# Editing a nanobody against ribonuclease P protein

The target is the ribonuclease P protein component from Nitrospirales: MKANGSVVRNPFFTLLVSRVPNHDPSRIGIVVGRRVGKAVTRNRLKRIFRELIRESHSDMVSGFHCIVYPKTMVLGAKYQKIGETWKGTLAQVGLL

The starting nanobody, numbered sequentially rather than by an antibody scheme, is: EVQLVESGGGLVQAGGSLRLSCVASGITISETAIAWYRQPPGNERDWVATIWEDMKLYADSVKGRFTVSRDNAKNTLYLQMNSLEPEDTATYYCWDIGDDIWGQGTLVTVSS

A model of the two together, with the target as the first chain:
Amino acid sequence: MKANGSVVRNPFFTLLVSRVPNHDPSRIGIVVGRRVGKAVTRNRLKRIFRELIRESHSDMVSGFHCIVYPKTMVLGAKYQKIGETWKGTLAQVGLL
Amino acid sequence: EVQLVESGGGLVQAGGSLRLSCVASGITISETAIAWYRQPPGNERDWVATIWEDMKLYADSVKGRFTVSRDNAKNTLYLQMNSLEPEDTATYYCWDIGDDIWGQGTLVTVSS
Repeated sequence: MKANGSVVRNPFFTLLVSRVPNHDPSRIGIVVGRRVGKAVTRNRLKRIFRELIRESHSDMVSGFHCIVYPKTMVLGAKYQKIGETWKGTLAQVGLL
Repeated sequence: EVQLVESGGGLVQAGGSLRLSCVASGITISETAIAWYRQPPGNERDWVATIWEDMKLYADSVKGRFTVSRDNAKNTLYLQMNSLEPEDTATYYCWDIGDDIWGQGTLVTVSS
């Protein structure tokens, strides 16, 4: 996994990270591309990442605006593995 | 068919300003995440800025100097670049993240 400070890429997703004033609540937007599949598939990916964000919400540090864009590999992986990668990425960027 | 066309690049002295435009067709810019990326000579494309809904995100290297915005009526994304440095020299692309469609790019050269 290569990181260049503001972008983290891995097999499951890419995360874009931007700092905002520390007192502003952190926000993570989910963007799922049309190349991923049909609407049902895209909505499933959105639901998975909404769950991940919700699970992390109480532990998140304020002052971050992020966009995550999920990749198709998520569809063939166990939720626990996606979750481990998710939490690791958020810790890496300082959001957890 | 999604199409993105960048314009506004050119030669500018360090400390100067430029405004880049990305005109989109085949998509509605207000309903998608579109980003600015740049490719310095001999290097990989680097993320610069993204706008999605009411969020504007910036790479650390441009924060405070660059501003991303859009004009929904013109279906156009803008990048206002101030306080330009030679390190900002690159071909600038807009990228429709959702469709994985890139524009052809517009070259910005910042001379010292």

All structures and effects on binding described here are computed, and none has been measured.

## L57Y

For the L57Y variant, binding probably deteriorates sharply. In the starting design, the binder's L57 sits in CDR2 and nestles against the target's L16, S18, H65, C66 and I67. Tyrosine yields no reliable model of the complex, so we can only infer that its ring and hydroxyl are too bulky here. The starting design remains the current lead.

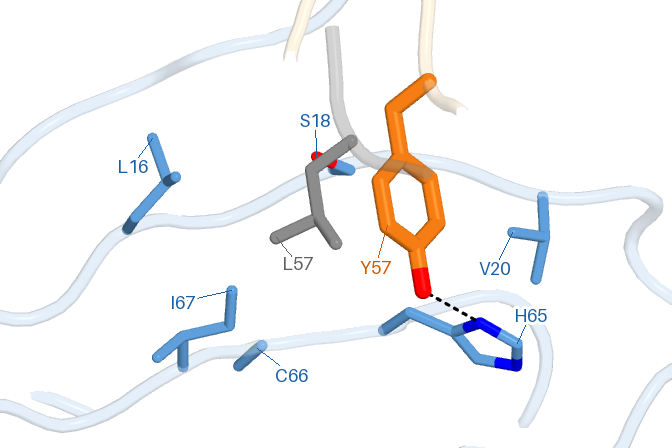
L57Y beside target L16, S18, H65, C66 and I67, with the old side chain gray, the new one orange and target residues blue. Here and below, any dashes link polar atoms that lie close in one sampled model; the text counts only contacts that most of the models share.

## W52T + G98H

As a result of W52T + G98H, much of the predicted affinity is lost. The binder's W52, in CDR2, normally covers the target's hydrophobic V31 and I67, while G98 in CDR3 only grazes target G33, R34 and R35. This candidate cannot be placed with confidence. Losing the indole is a plausible cause, but the histidine may also contribute.

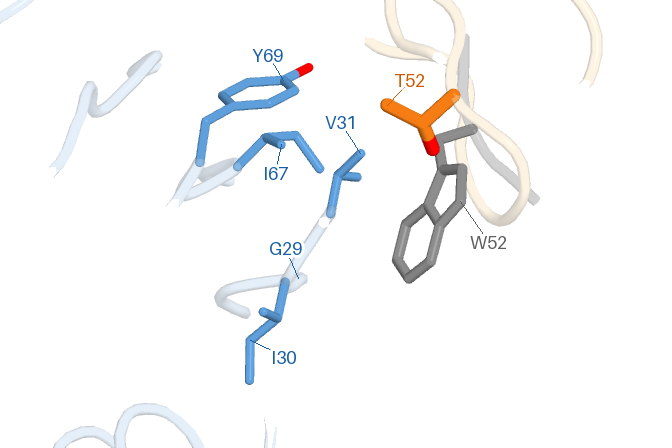
W52T with target G29, V31, I67 and Y69.

## D100N

With D100N, the modelled complex seems about as tightly bound as before. The CDR3 aspartate hardly reaches the target's R35, whereas the neutral asparagine rests against it. The charge apparently contributes little, and the edit is not kept.

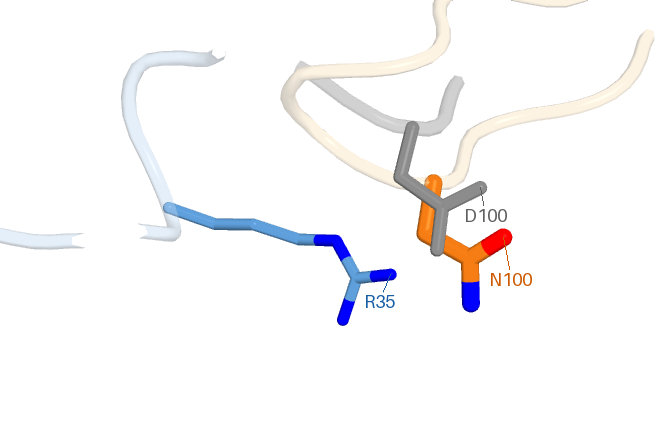
D100N next to target R35.

## W52I

The prediction for W52I is far worse binding. Isoleucine keeps the contact with target I67 but loses V31, and a new contact between the binder's T50 and I67 does not compensate. A short side chain branched at its β carbon probably cannot span the strand surface that tryptophan covers.

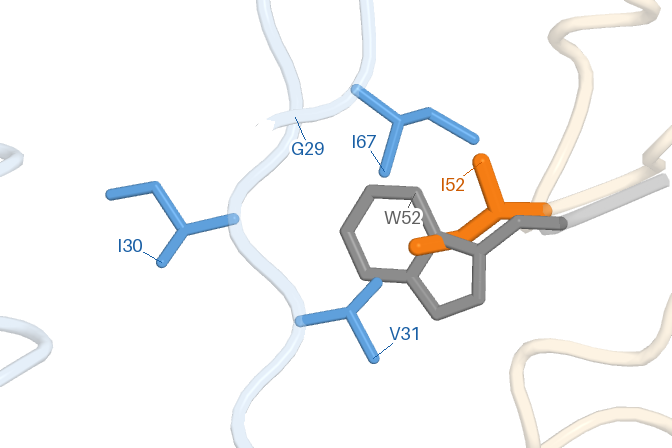
W52I facing target G29, V31 and I67.

## W52Q + A59I

Relative to the current lead, W52Q + A59I makes the predicted interaction weaker. Glutamine still reaches target V31 and I67, though a polar amide is presumably a poorer partner for them. At CDR2 position 59, alanine skims target S6, and isoleucine merely skims both N4 and S6. The two effects cannot be separated, and neither edit stays.

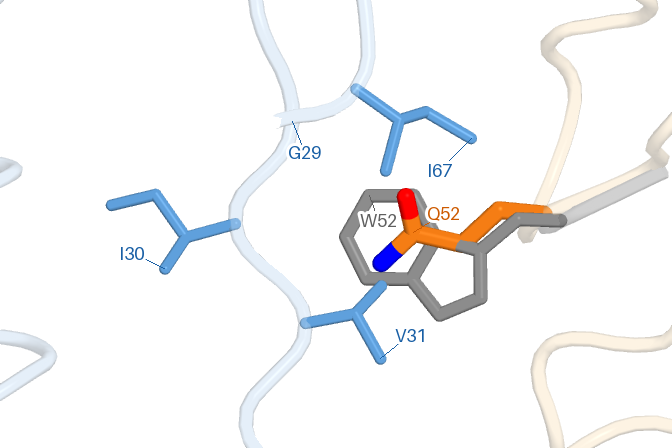
W52Q with target G29, V31 and I67.

## W52L + D100E

W52L + D100E is probably a neutral change for binding. Leucine lies against target G29, V31 and I67, and the binder's T50 also closes on I67. E100, like the aspartate, makes only glancing contact with target R35. Position 52 therefore seems able to do without an aromatic ring if a hydrophobic side chain still reaches V31. The current lead is unchanged.

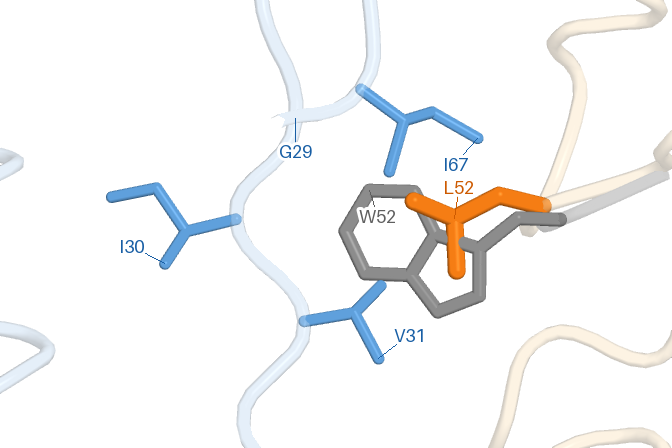
W52L against target G29, V31 and I67.

## W52S + D54Q

For the W52S + D54Q variant, binding probably falls steeply. Serine leaves target V31 and scarcely meets I67. Nearby in CDR2, D54 had a salt bridge to the target's R27, whereas glutamine only brushes R27 and G29. Hydrophobic cover and a charge pair disappear together, so either could account for the drop.

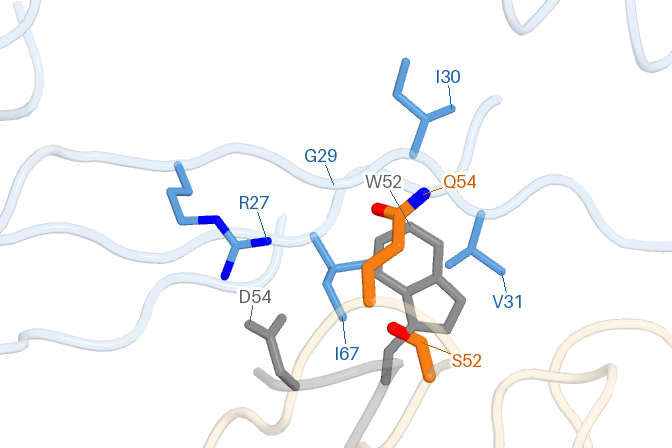
W52S + D54Q near target R27, G29, V31 and I67.

## L57Y + D100F

L57Y + D100F is expected to cost a great deal of affinity. No dependable complex emerges to show what replaces leucine's packing around target L16 and I67, or the aspartate's faint contact with R35. L57Y does comparable damage alone, so we learn little about F100.

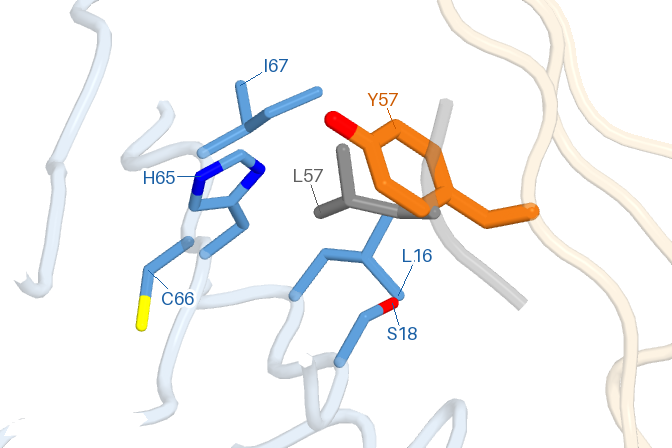
L57Y among target L16, S18, H65, C66 and I67.

## L57F

With L57F, the modelled complex seems much more loosely bound. Phenylalanine touches the same target residues as leucine, and the binder's D60 gains a contact with target N4. However, the hydrogen bond from the backbone of binder Y58 to target S18 is gone. The ring may push this stretch of CDR2 out of position, which suggests that tyrosine's trouble goes beyond its hydroxyl.

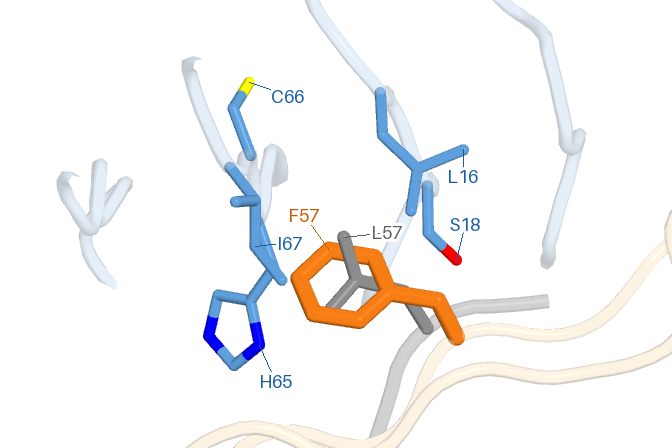
L57F with target L16, S18, H65, C66 and I67.

## T50Y

The call on T50Y is a far worse predicted binder. The CDR2 threonine lies just at the edge of contact with target L16 and I67, and with tyrosine the binding mode becomes uncertain. A light contact need not mean there is room for a ring.

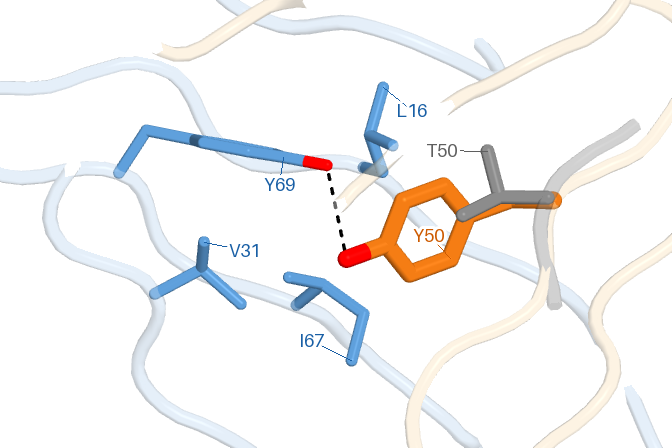
T50Y near target L16, V31, I67 and Y69.

## L57Y + Y58T

Compared with the current lead, L57Y + Y58T greatly weakens the predicted interaction. The binder's Y58 bonds to target S18 through its backbone, which threonine could in principle do too. There is no trustworthy model in which to check, and the smaller neighbour does not rescue tyrosine at 57.

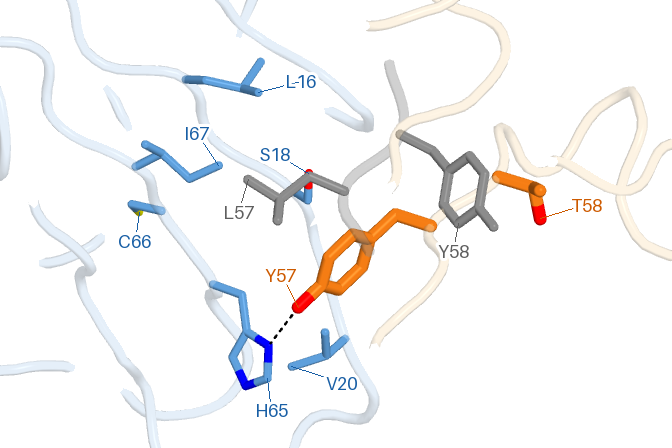
L57Y + Y58T beside target L16, S18, H65 and I67.

## M55F + L57F

M55F + L57F is probably a much poorer binder. The flexible M55 of CDR2 normally lies along target R27 and H65, sharing H65 with the binder's L57. With rigid rings at both positions, no convincing arrangement is found. L57F is already costly alone, so the effect of M55F remains unclear.

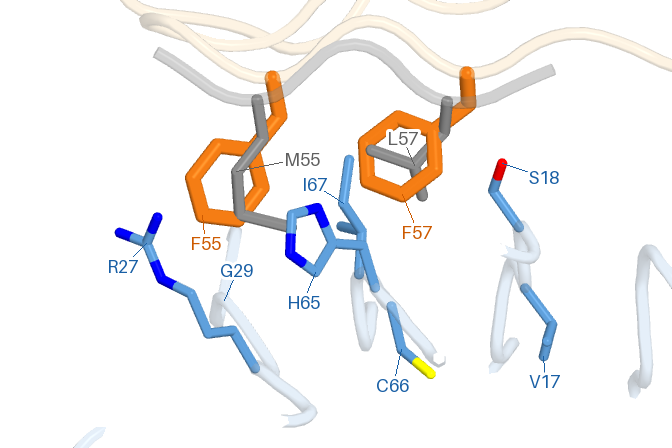
M55F + L57F with target S18, R27, H65 and I67.

## L57Y + Y58H

For the L57Y + Y58H variant, binding probably deteriorates badly. The model is too uncertain to show what becomes of the packing around target I67 or the backbone bond to target S18. Tyrosine at 57 is again sufficient explanation, and the starting design is still the current lead.

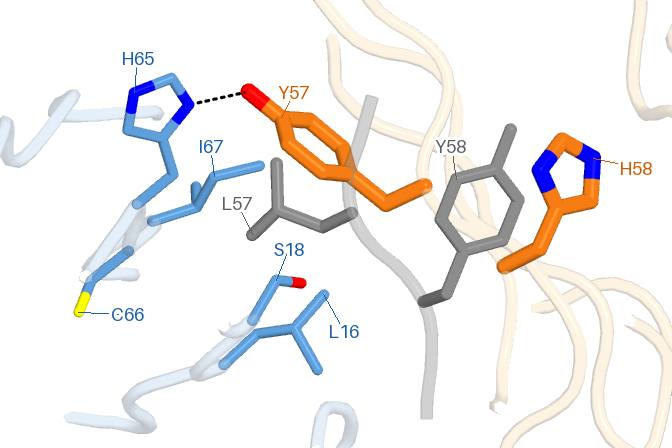
L57Y + Y58H near target L16, S18, H65 and I67.

## T32D + G98E

As a result of T32D + G98E, predicted affinity is gained. T32 in CDR1 has no consistent contact with the target, but aspartate forms a salt bridge to its R34. In CDR3, where glycine only grazed the surface, E98 packs against R34 and makes a main-chain hydrogen bond to its backbone. Acidic groups suit this basic helix, although the credit cannot be divided between the edits. Both are carried forward in the current lead.

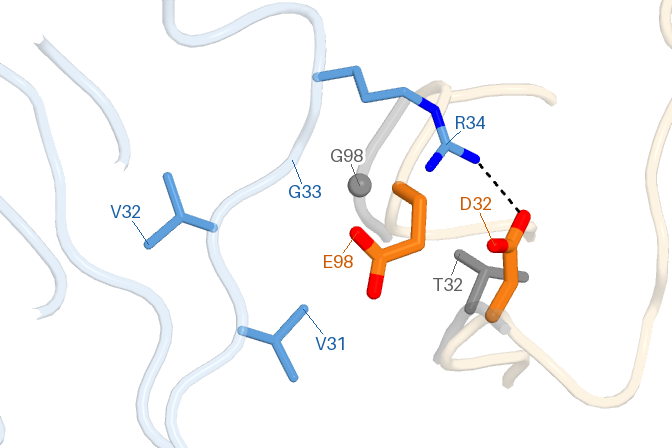
T32D + G98E with target V31, V32, G33 and R34.

## I97T

With I97T added, the modelled complex seems more tightly bound. The CDR3 isoleucine simply leans on the target's Y69. Threonine keeps that packing and adds a hydrogen bond, as its branched shape and hydroxyl allow. Next door, the binder's E98 gains contacts with target V31 and G33 and a salt bridge to R34, so the smaller residue may let the loop settle closer. I97T joins the current lead.

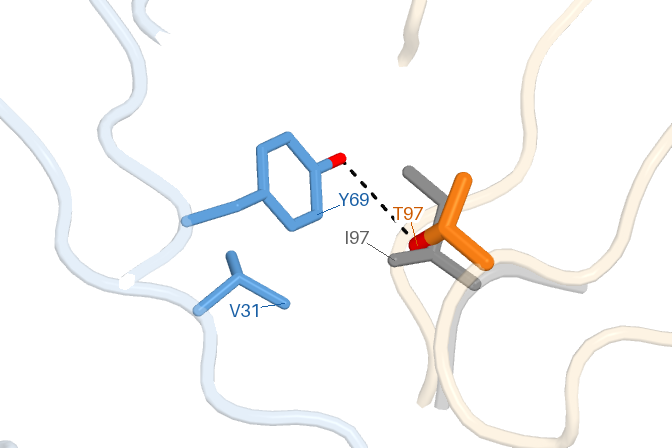
I97T beside target V31 and Y69.

## E98W

E98W comes out worse in predicted binding. Tryptophan keeps the backbone bond to target R34 and packs against G33, R34 and R42, but gives up V31 and the glutamate's salt bridge. Elsewhere on the binder, D32 loses its salt bridge to R34, T97 its hydrogen bond to Y69, and D99 its packing against R34. The large neutral ring appears to disturb a connected polar network, and E98 stays.

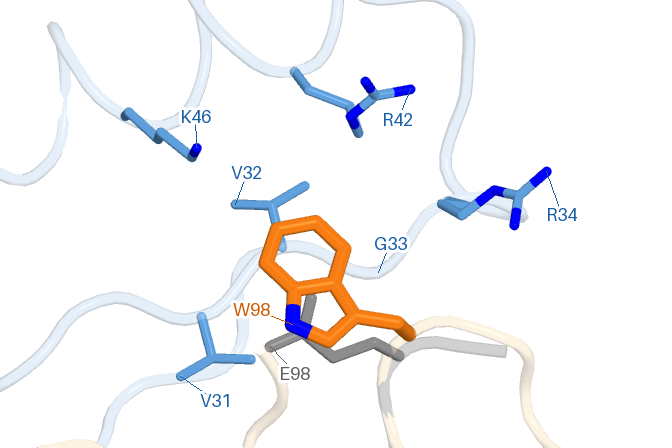
E98W with target V31, G33, R34 and R42.

## The final design

The best design carries T32D + I97T + G98E. It has a confidently modelled interface and is predicted to bind far better than the starting nanobody.

Its sequence is: EVQLVESGGGLVQAGGSLRLSCVASGITISEDAIAWYRQPPGNERDWVATIWEDMKLYADSVKGRFTVSRDNAKNTLYLQMNSLEPEDTATYYCWDTEDDIWGQGTLVTVSS

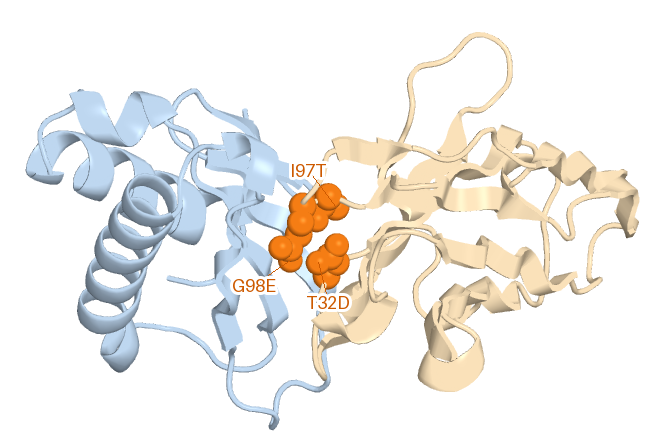
The whole final complex, with the target pale blue, the binder pale orange and the side chains that differ from the start as orange spheres.

## What this target wants from a binder

The predictions favor closely fitted hydrophobic side chains over the target's strands. Binder position 57 does best as leucine, against target L16 and I67. Position 52 needs to cover target V31 and I67, which tryptophan does and leucine, tested only alongside D100E, also manages.

Around these, the models retain binder A33 on target V31, framework W47 on S6, V7, L16 and V17, and M55 on R27 and H65. Binder D54 pairs with target R27, and backbone-mediated hydrogen bonds link binder Y58, D60 and K63 to target S18, S6 and R19 respectively. None of these binder residues was varied alone.

At the target's R34, the predictions favor acidic partners: binder D32, D96, E98 and D99 all form salt bridges to it in the final model. Binder position 97 prefers threonine, which can both pack against and hydrogen bond to target Y69, while position 100 seems indifferent to conservative edits.

The predictions argue against aromatic rings at binder position 57, tyrosine at 50, small, polar or β-branched residues at 52, and tryptophan in place of E98.